Designing a minibinder against a Lachnospiraceae nucleotidyltransferase domain-containing protein

How can a small helical protein hold a surface that is part charged and part greasy? This site combines acidic side chains, exposed backbone and a few hydrophobic groups, and any polar group that a binder covers needs a partner to replace the water it loses.

The target is a nucleotidyltransferase domain-containing protein from Lachnospiraceae: MTSDEYFDAVKALLKQYDVKRAVLFGSRAKGTATPHSDFDIAVSGVEDIDGLRDAIYDIPSLFSTDIVDLDRPLSQNLREDIEQYGIQI

The starting binder is: SLIEELLKIAEKYLKENLEEIVKLVEEIKNAKSREERRKAIKRLKKFMVGIYDQTMEEFYRRFPGVDEEYAKRILKDVFSAVLAVLQALAYLN

The two are predicted to dock like this:
């Protein structure tokens, strides 16, 4: 599974879980990712965020995704990273 | 063939690390919370990335000048299949 195929699978899960807003951030948004870098995605409007996280980790791939909840308080550094480099998806 | 040689290298490193792989699968099975389970899955995936890297490094060393994208794609597909089996085994009680 390529990184593009994995990312497509993640985006399909975001749609399945009716995610209202999703923002790619971190190394892949900054252009500093290595071939094995994790995906970092911030989400809002998700009723079952733990279900979304479980489904993402169950994707049988070497890649993994960290999900951050925009509807909860964020550290200043994380909020600034998302605001400055985030890519809406 | 070069594909056969790639798969033999992958088999070697998977076998050499089988005890740790089994341990990591057991950690997923024995997780006490959803968060603990996700962390255990991440540990397995990171360990498998290490094996993927060892395999590719030996392959390129032994067969310099091969088509890197084709070899990477094949090995990623093999490791996806291996992960599918390992995660299914972790689901069994």
């Amino acid at each position: 599974m390529t990184s593009d195929e994995y990312f497509d699978a993640v985006k399909a899960l975001l749609k399945q879980y009716d995610v209202k807003r999703a923002v790619l951030f971190g190394s892949r948004a900054k252009g500093t990712a290595t071939p094995h870098s994790d995906f970092d995605i911030a989400v809002s409007g998700v009723e079952d965020i733990d279900g979304l996280r479980d489904a993402i980790y169950d994707i049988p791939s070497l890649f993994s995704t960290d999900i951050v909840d925009l509807d909860r308080p964020l550290s200043q550094n994380l909020r600034e990273d998302i605001e400055q480099y985030g890519i809406q998806i | 063939s070069l594909i056969e040689e790639l798969l033999k290298i992958a088999e070697k490193y998977l076998k050499e690390n089988l005890e740790e792989i089994v341990k990591l699968v057991e950690e997923i099975k024995n997780a006490k919370s959803r968060e603990e389970r996700r962390k255990a899955i991440k540990r397995l995936k990171k360990f498998m990335v290490g094996i993927y890297d060892q395999t590719m490094e030996e392959f390129y060393r032994r067969f310099p000048g091969v088509d890197e994208e084709y070899a990477k794609r094949i090995l990623k597909d093999v490791f996806s299949a291996v992960l599918a089996v390992l995660q299914a085994l972790a689901y069994l009680n």

All structures and binding outcomes here are computer predictions, with no experimental measurement behind them. Each mutant is made from the running best, initially the starting binder, and compared with it. Mutations and numbered helices always belong to the binder.

1. What does K42F do in helix 2? It causes a large predicted loss. Lys42 forms salt bridges with target Asp38 and Asp66 and rests against target Tyr57. Phenylalanine cannot pair with either acid, which may be why the mutant has no reliable placement on the target.

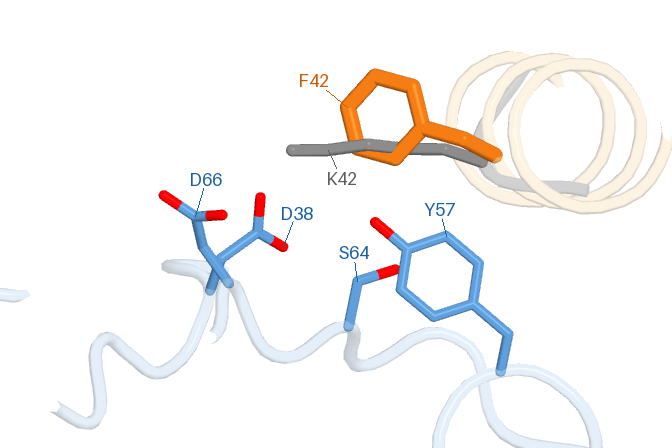
K42F near target Asp38, Tyr57, Ser64 and Asp66, with the old side chain gray, the new one orange and target residues blue. In every panel, a dashed line is a polar contact in that particular model; a bond that most other predictions lack is treated as absent in the text.

2. How do K45E and D53E fare together in helix 2? The predicted loss is large, and the binding mode becomes uncertain. Lys45 hydrogen-bonds to the backbone of target Tyr57, Ile59, Ser61 and Phe63, while binder Asp53 bonds to target His36. Glutamate cannot donate bonds as lysine does, so K45E is suspect, though the pair does not isolate it.

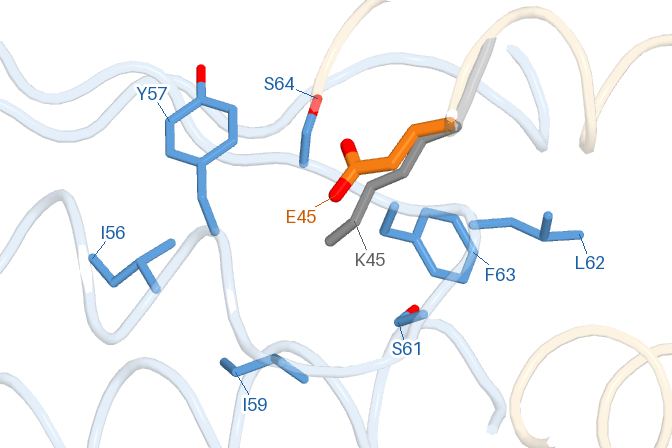
K45E laid onto the earlier design's pose, near target Tyr57, Ile59, Ser61 and Phe63.

3. What follows from K42R? A large predicted loss follows. Arginine keeps both salt bridges but stops packing against target Tyr57, and binder Ser80 loses its bond to the backbone of target Met1. Charge alone appears insufficient here, and the longer side chain may fit poorly.

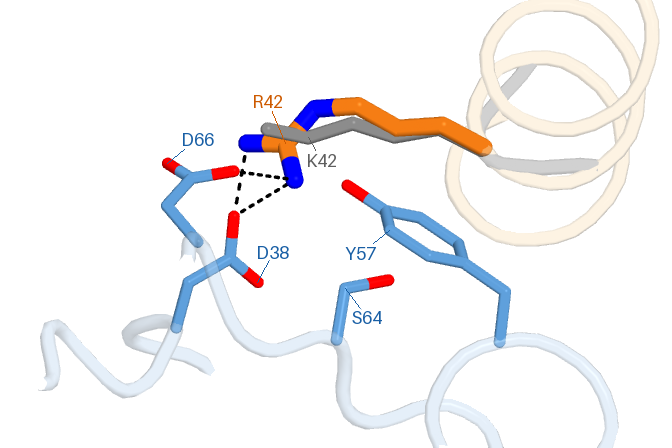
K42R near target Asp38, Tyr57, Ser64 and Asp66.

4. What about D53L, in helix 2? This is a predicted gain and becomes the running best. Aspartate's hydrogen bond to target His36 gives way to a faint leucine contact. That does not explain the gain, though shedding a negative charge near an acidic target might help.

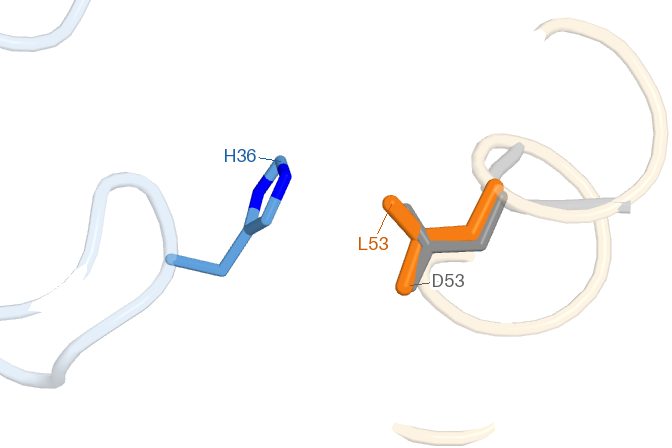
D53L beside target His36.

5. How does M48I affect the same helix? It brings a large predicted loss. Met48 only grazes target Leu62, yet the mutant has no dependable docking position. So light a contact explains little, but branched isoleucine may disturb the binder's own packing.

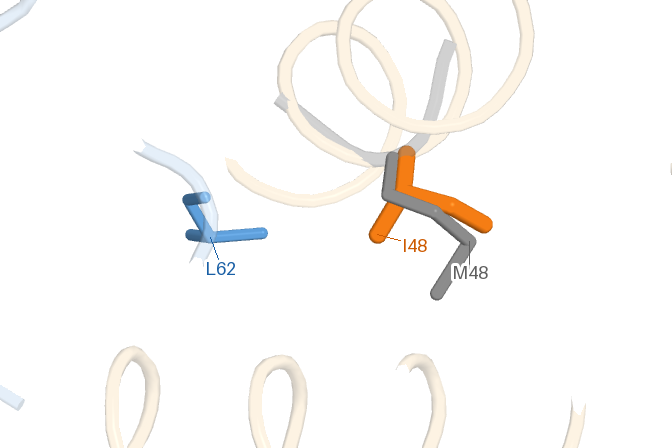
M48I beside target Leu62.

6. What happens with R38W, also in helix 2? A large predicted gain makes this the running best. Binder Arg38 pairs with target Asp50 and Asp54 but lies near the like-charged target Arg53. Tryptophan packs against all three and target Tyr57, and hydrogen-bonds to Asp54, which also gains a salt bridge from binder Arg37. A broad, neutral ring probably covers this patch without the repulsion.

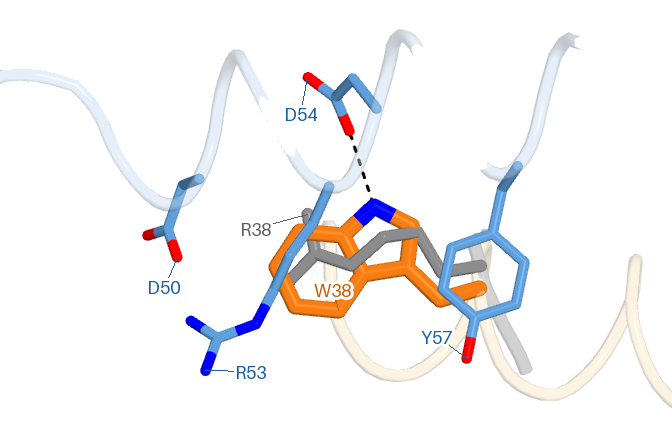
R38W among target Asp50, Arg53, Asp54 and Tyr57.

7. What comes of R37M in helix 2 with Q87L in helix 3? The result is a predicted loss. Arg37 gives up salt bridges to target Asp54 and Asp58, and Gln87 its bond to the backbone of target Tyr57. Both hydrophobic replacements make only light contact, and either could be responsible.

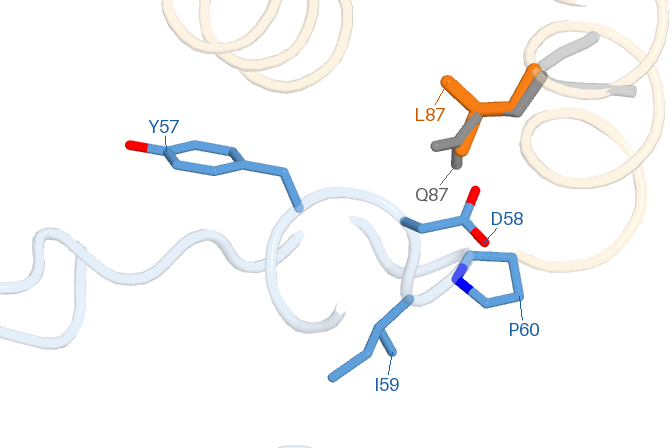
Q87L near target Tyr57, Asp58, Ile59 and Pro60.

8. How does Y52R fare in helix 2? It gives a large predicted loss. Tyr52 lies against target His36 and Leu62, whereas the arginine mutant cannot be placed with confidence. A flexible, charged chain is probably a poor substitute for a ring on this surface.

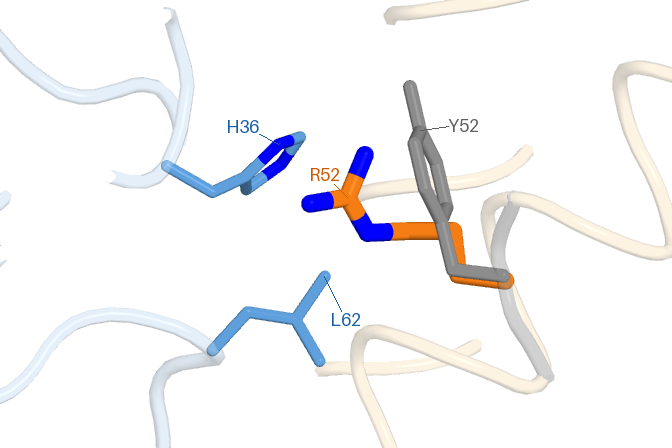
Y52R laid onto the earlier design's pose, near target His36 and Leu62.

9. What is the effect of F79V in helix 3? Again the predicted loss is large. Valine still contacts target Leu62, as Phe79 does, but binder Lys45 stops packing against target Ser61 and binder Ser80 loses its bond to target Met1. The ring's bulk may keep the surrounding interface aligned.

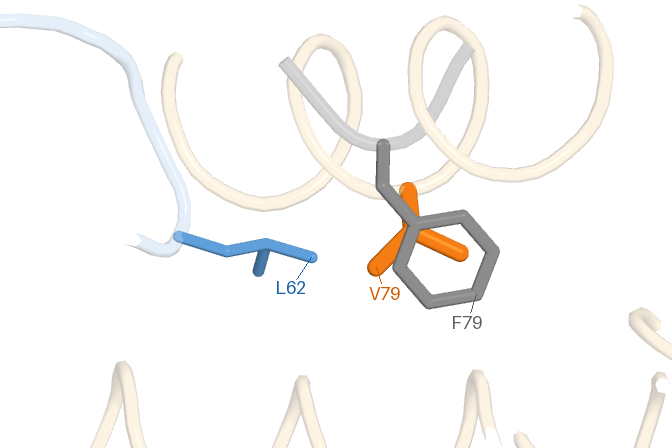
F79V beside target Leu62.

10. And Y52M? This too is a large predicted loss. Methionine reaches target Leu62 but not His36, and binder Ser80 loses its bonds to the backbone of target Met1 and Pro60. Together with Y52R, this suggests that tyrosine's shape matters for spanning both partners.

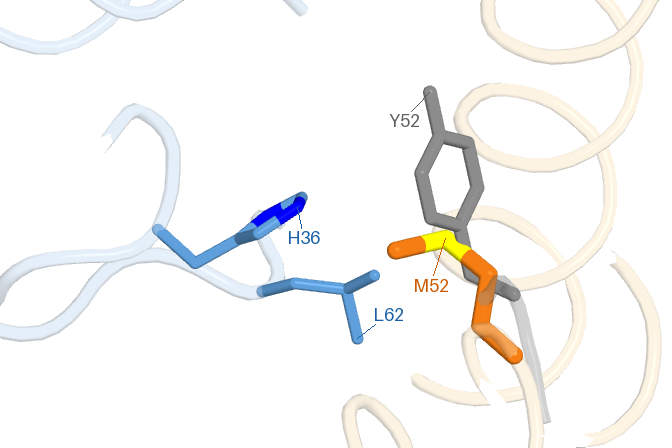
Y52M near target His36 and Leu62.

11. What do I41F in helix 2 and D77F in helix 3 do together? They produce a large predicted loss. Phe41 packs against target Tyr57, as isoleucine does. Phe77 removes a like-charge pairing with target Glu5 but forfeits a bond to the backbone of target Met1. Binder Ala84 also loses its packing on target Pro60. Added bulk may shift the interface, but the two effects cannot be separated.

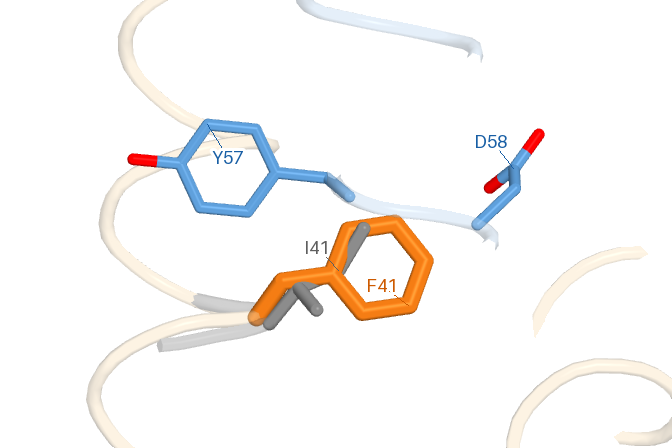
I41F near target Tyr57 and Asp58.

12. How does K42H fare with Y91K, in helix 3? The pair delivers a predicted gain and becomes the running best. His42 replaces lysine's two salt bridges with a hydrogen bond to target Asp38. Lys91 turns tyrosine's hydrogen bond with target Asp58 into a salt bridge, and binder Lys46 gains a bond to the backbone of target His36. Histidine is shorter than arginine and more polar than phenylalanine, which may suit position 42, but neither mutation can be credited alone.

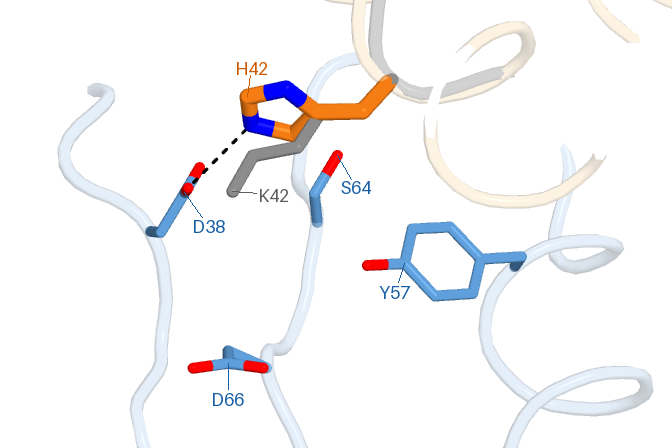
K42H near target Asp38, Tyr57, Ser64 and Asp66.

13. What does the reversal W38R do in this setting? It leads to a large predicted loss. Arginine regains its salt bridges to target Asp50 and Asp54, along with its closeness to target Arg53. Meanwhile, the bridges from binder Arg37 to Asp54 and from binder Lys91 to target Asp58 disappear. The preference for tryptophan thus holds in both backgrounds.

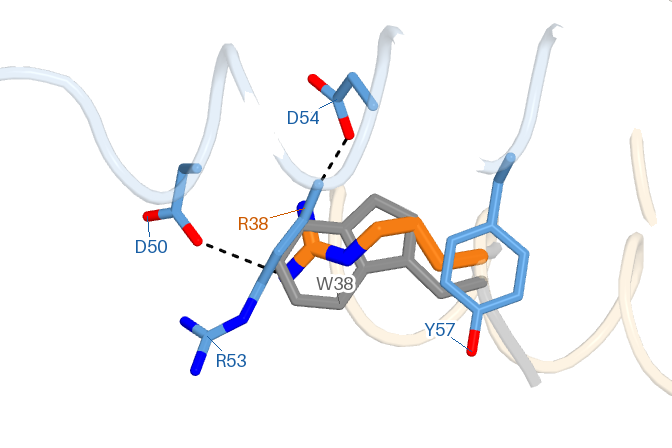
W38R among target Asp50, Arg53, Asp54 and Tyr57.

14. What is the result of K45Q? It is a predicted loss. Glutamine keeps the backbone bonds to target Ser61 and Phe63 but drops those to Tyr57 and Ile59, and binder Lys91 loses its salt bridge. A neutral amide seems only a partial substitute for lysine's charged tip among backbone carbonyls.

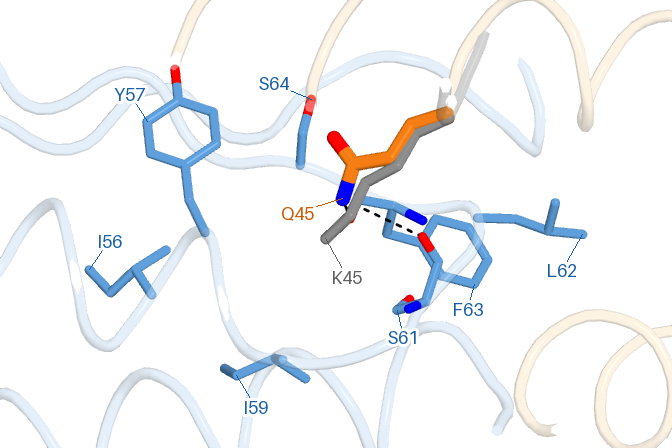
K45Q near target Tyr57, Ile59, Ser61 and Phe63.

15. And K45P? Here the predicted loss is large, and no convincing complex emerges. Proline can make none of lysine's side-chain bonds to the target backbone and may also kink helix 2.

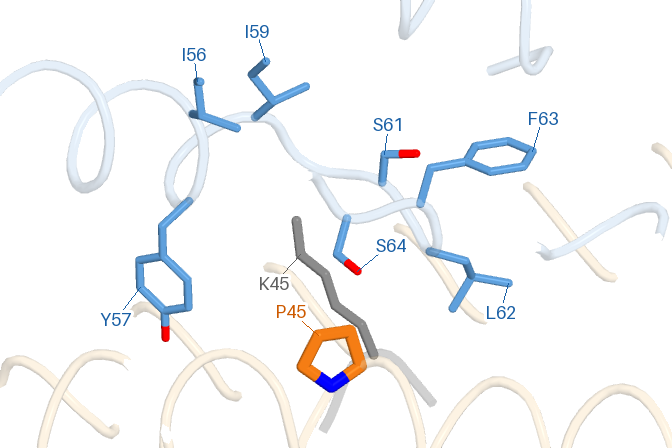
K45P near target Tyr57, Ile59, Ser61 and Phe63.

16. How does K76E act in helix 3? Predicted binding is about unchanged, so the running best stands. Lys76 merely brushes target Met1, Thr2 and His36. Glutamate adds a hydrogen bond to His36, but binder Lys45 loses its contacts with target Ser61, perhaps cancelling any benefit.

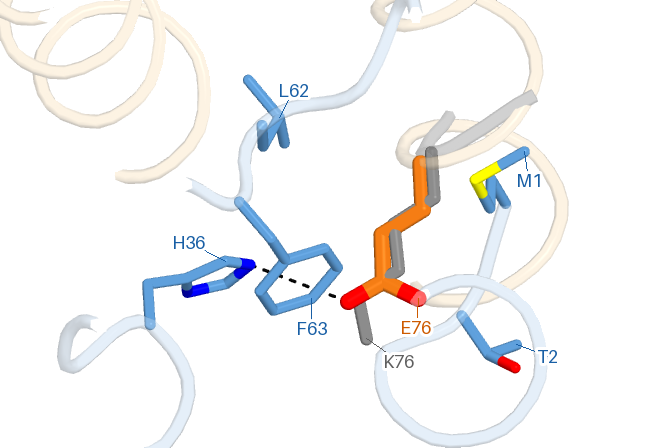
K76E near target Met1, Thr2, His36, Leu62 and Phe63.

17. What happens with W38V? A large predicted loss results, with the binder's position left in doubt. Valine is probably too small to cover target Asp50, Arg53 and Tyr57, and it cannot hydrogen-bond to Asp54. Being neutral appears not to be enough.

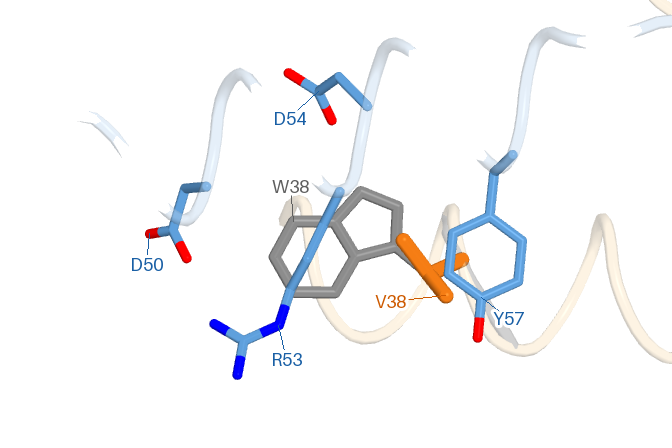
W38V laid onto the earlier design's pose, among target Asp50, Arg53, Asp54 and Tyr57.

18. What do R34K in helix 2 and K76Y do together? Predicted binding stays level, and neither is kept. Lys34 preserves arginine's packing against target Asp50 and its salt bridge to Asp54. Tyr76 nestles against target Met1, Thr2, His36, Leu62 and Phe63, with hydrogen bonds to Met1 and His36. The contacts do not explain why this richer interface brings no predicted gain.

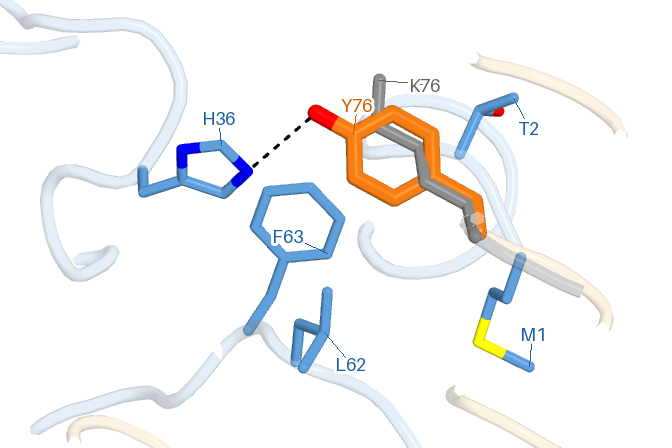
K76Y near target Met1, Thr2, His36, Leu62 and Phe63.

19. How does R73K fare in helix 3? It makes little predicted difference and is not carried forward. Lysine keeps the salt bridge to target Glu5 while losing arginine's packing against target Thr2, suggesting that either positive side chain serves.

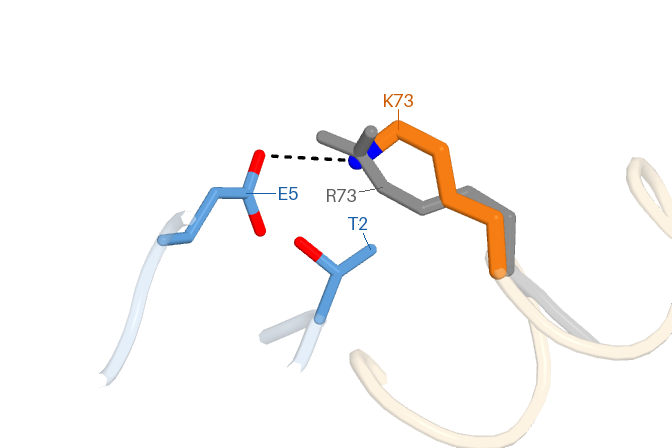
R73K near target Thr2 and Glu5.

The best design overall is mutant 12, carrying R38W, K42H, D53L and Y91K. It shows a large predicted gain over the start and a confidently modelled interface: SLIEELLKIAEKYLKENLEEIVKLVEEIKNAKSREERWKAIHRLKKFMVGIYLQTMEEFYRRFPGVDEEYAKRILKDVFSAVLAVLQALAKLN

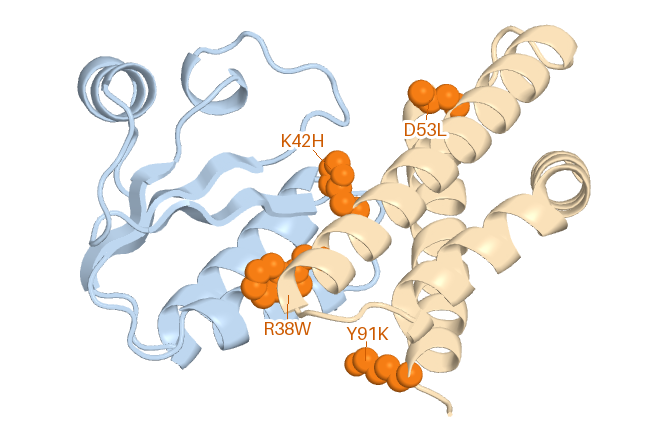
The whole final complex, with the target pale blue, the binder pale orange and side chains that differ from the start as orange spheres.

What, then, does this target want? In helix 2, the predictions favor tryptophan at binder position 38, covering target Arg53 and Tyr57 and bonding to Asp54, and lysine at 45, bonding to the target backbone from Tyr57 to Phe63. Around target Leu62, they favor the binder's aromatic Tyr52 and Phe79 and an unchanged Met48, with leucine over aspartate at 53.

The target's acids are met by positive side chains at binder positions 34, 37, 46, 73 and 91, and by histidine at 42, although His42 and Lys91 are supported only as a pair. Binder Ser80 and Gln87 add bonds to the target backbone, while position 76 appears tolerant.

The predictions disfavor arginine or valine at 38, phenylalanine or arginine at 42, replacing Lys45, and removing the rings at 52 or 79. The paired mutants also caution against trading polar contacts for hydrophobic side chains at 37, 77 and 87, though none of these is tested alone.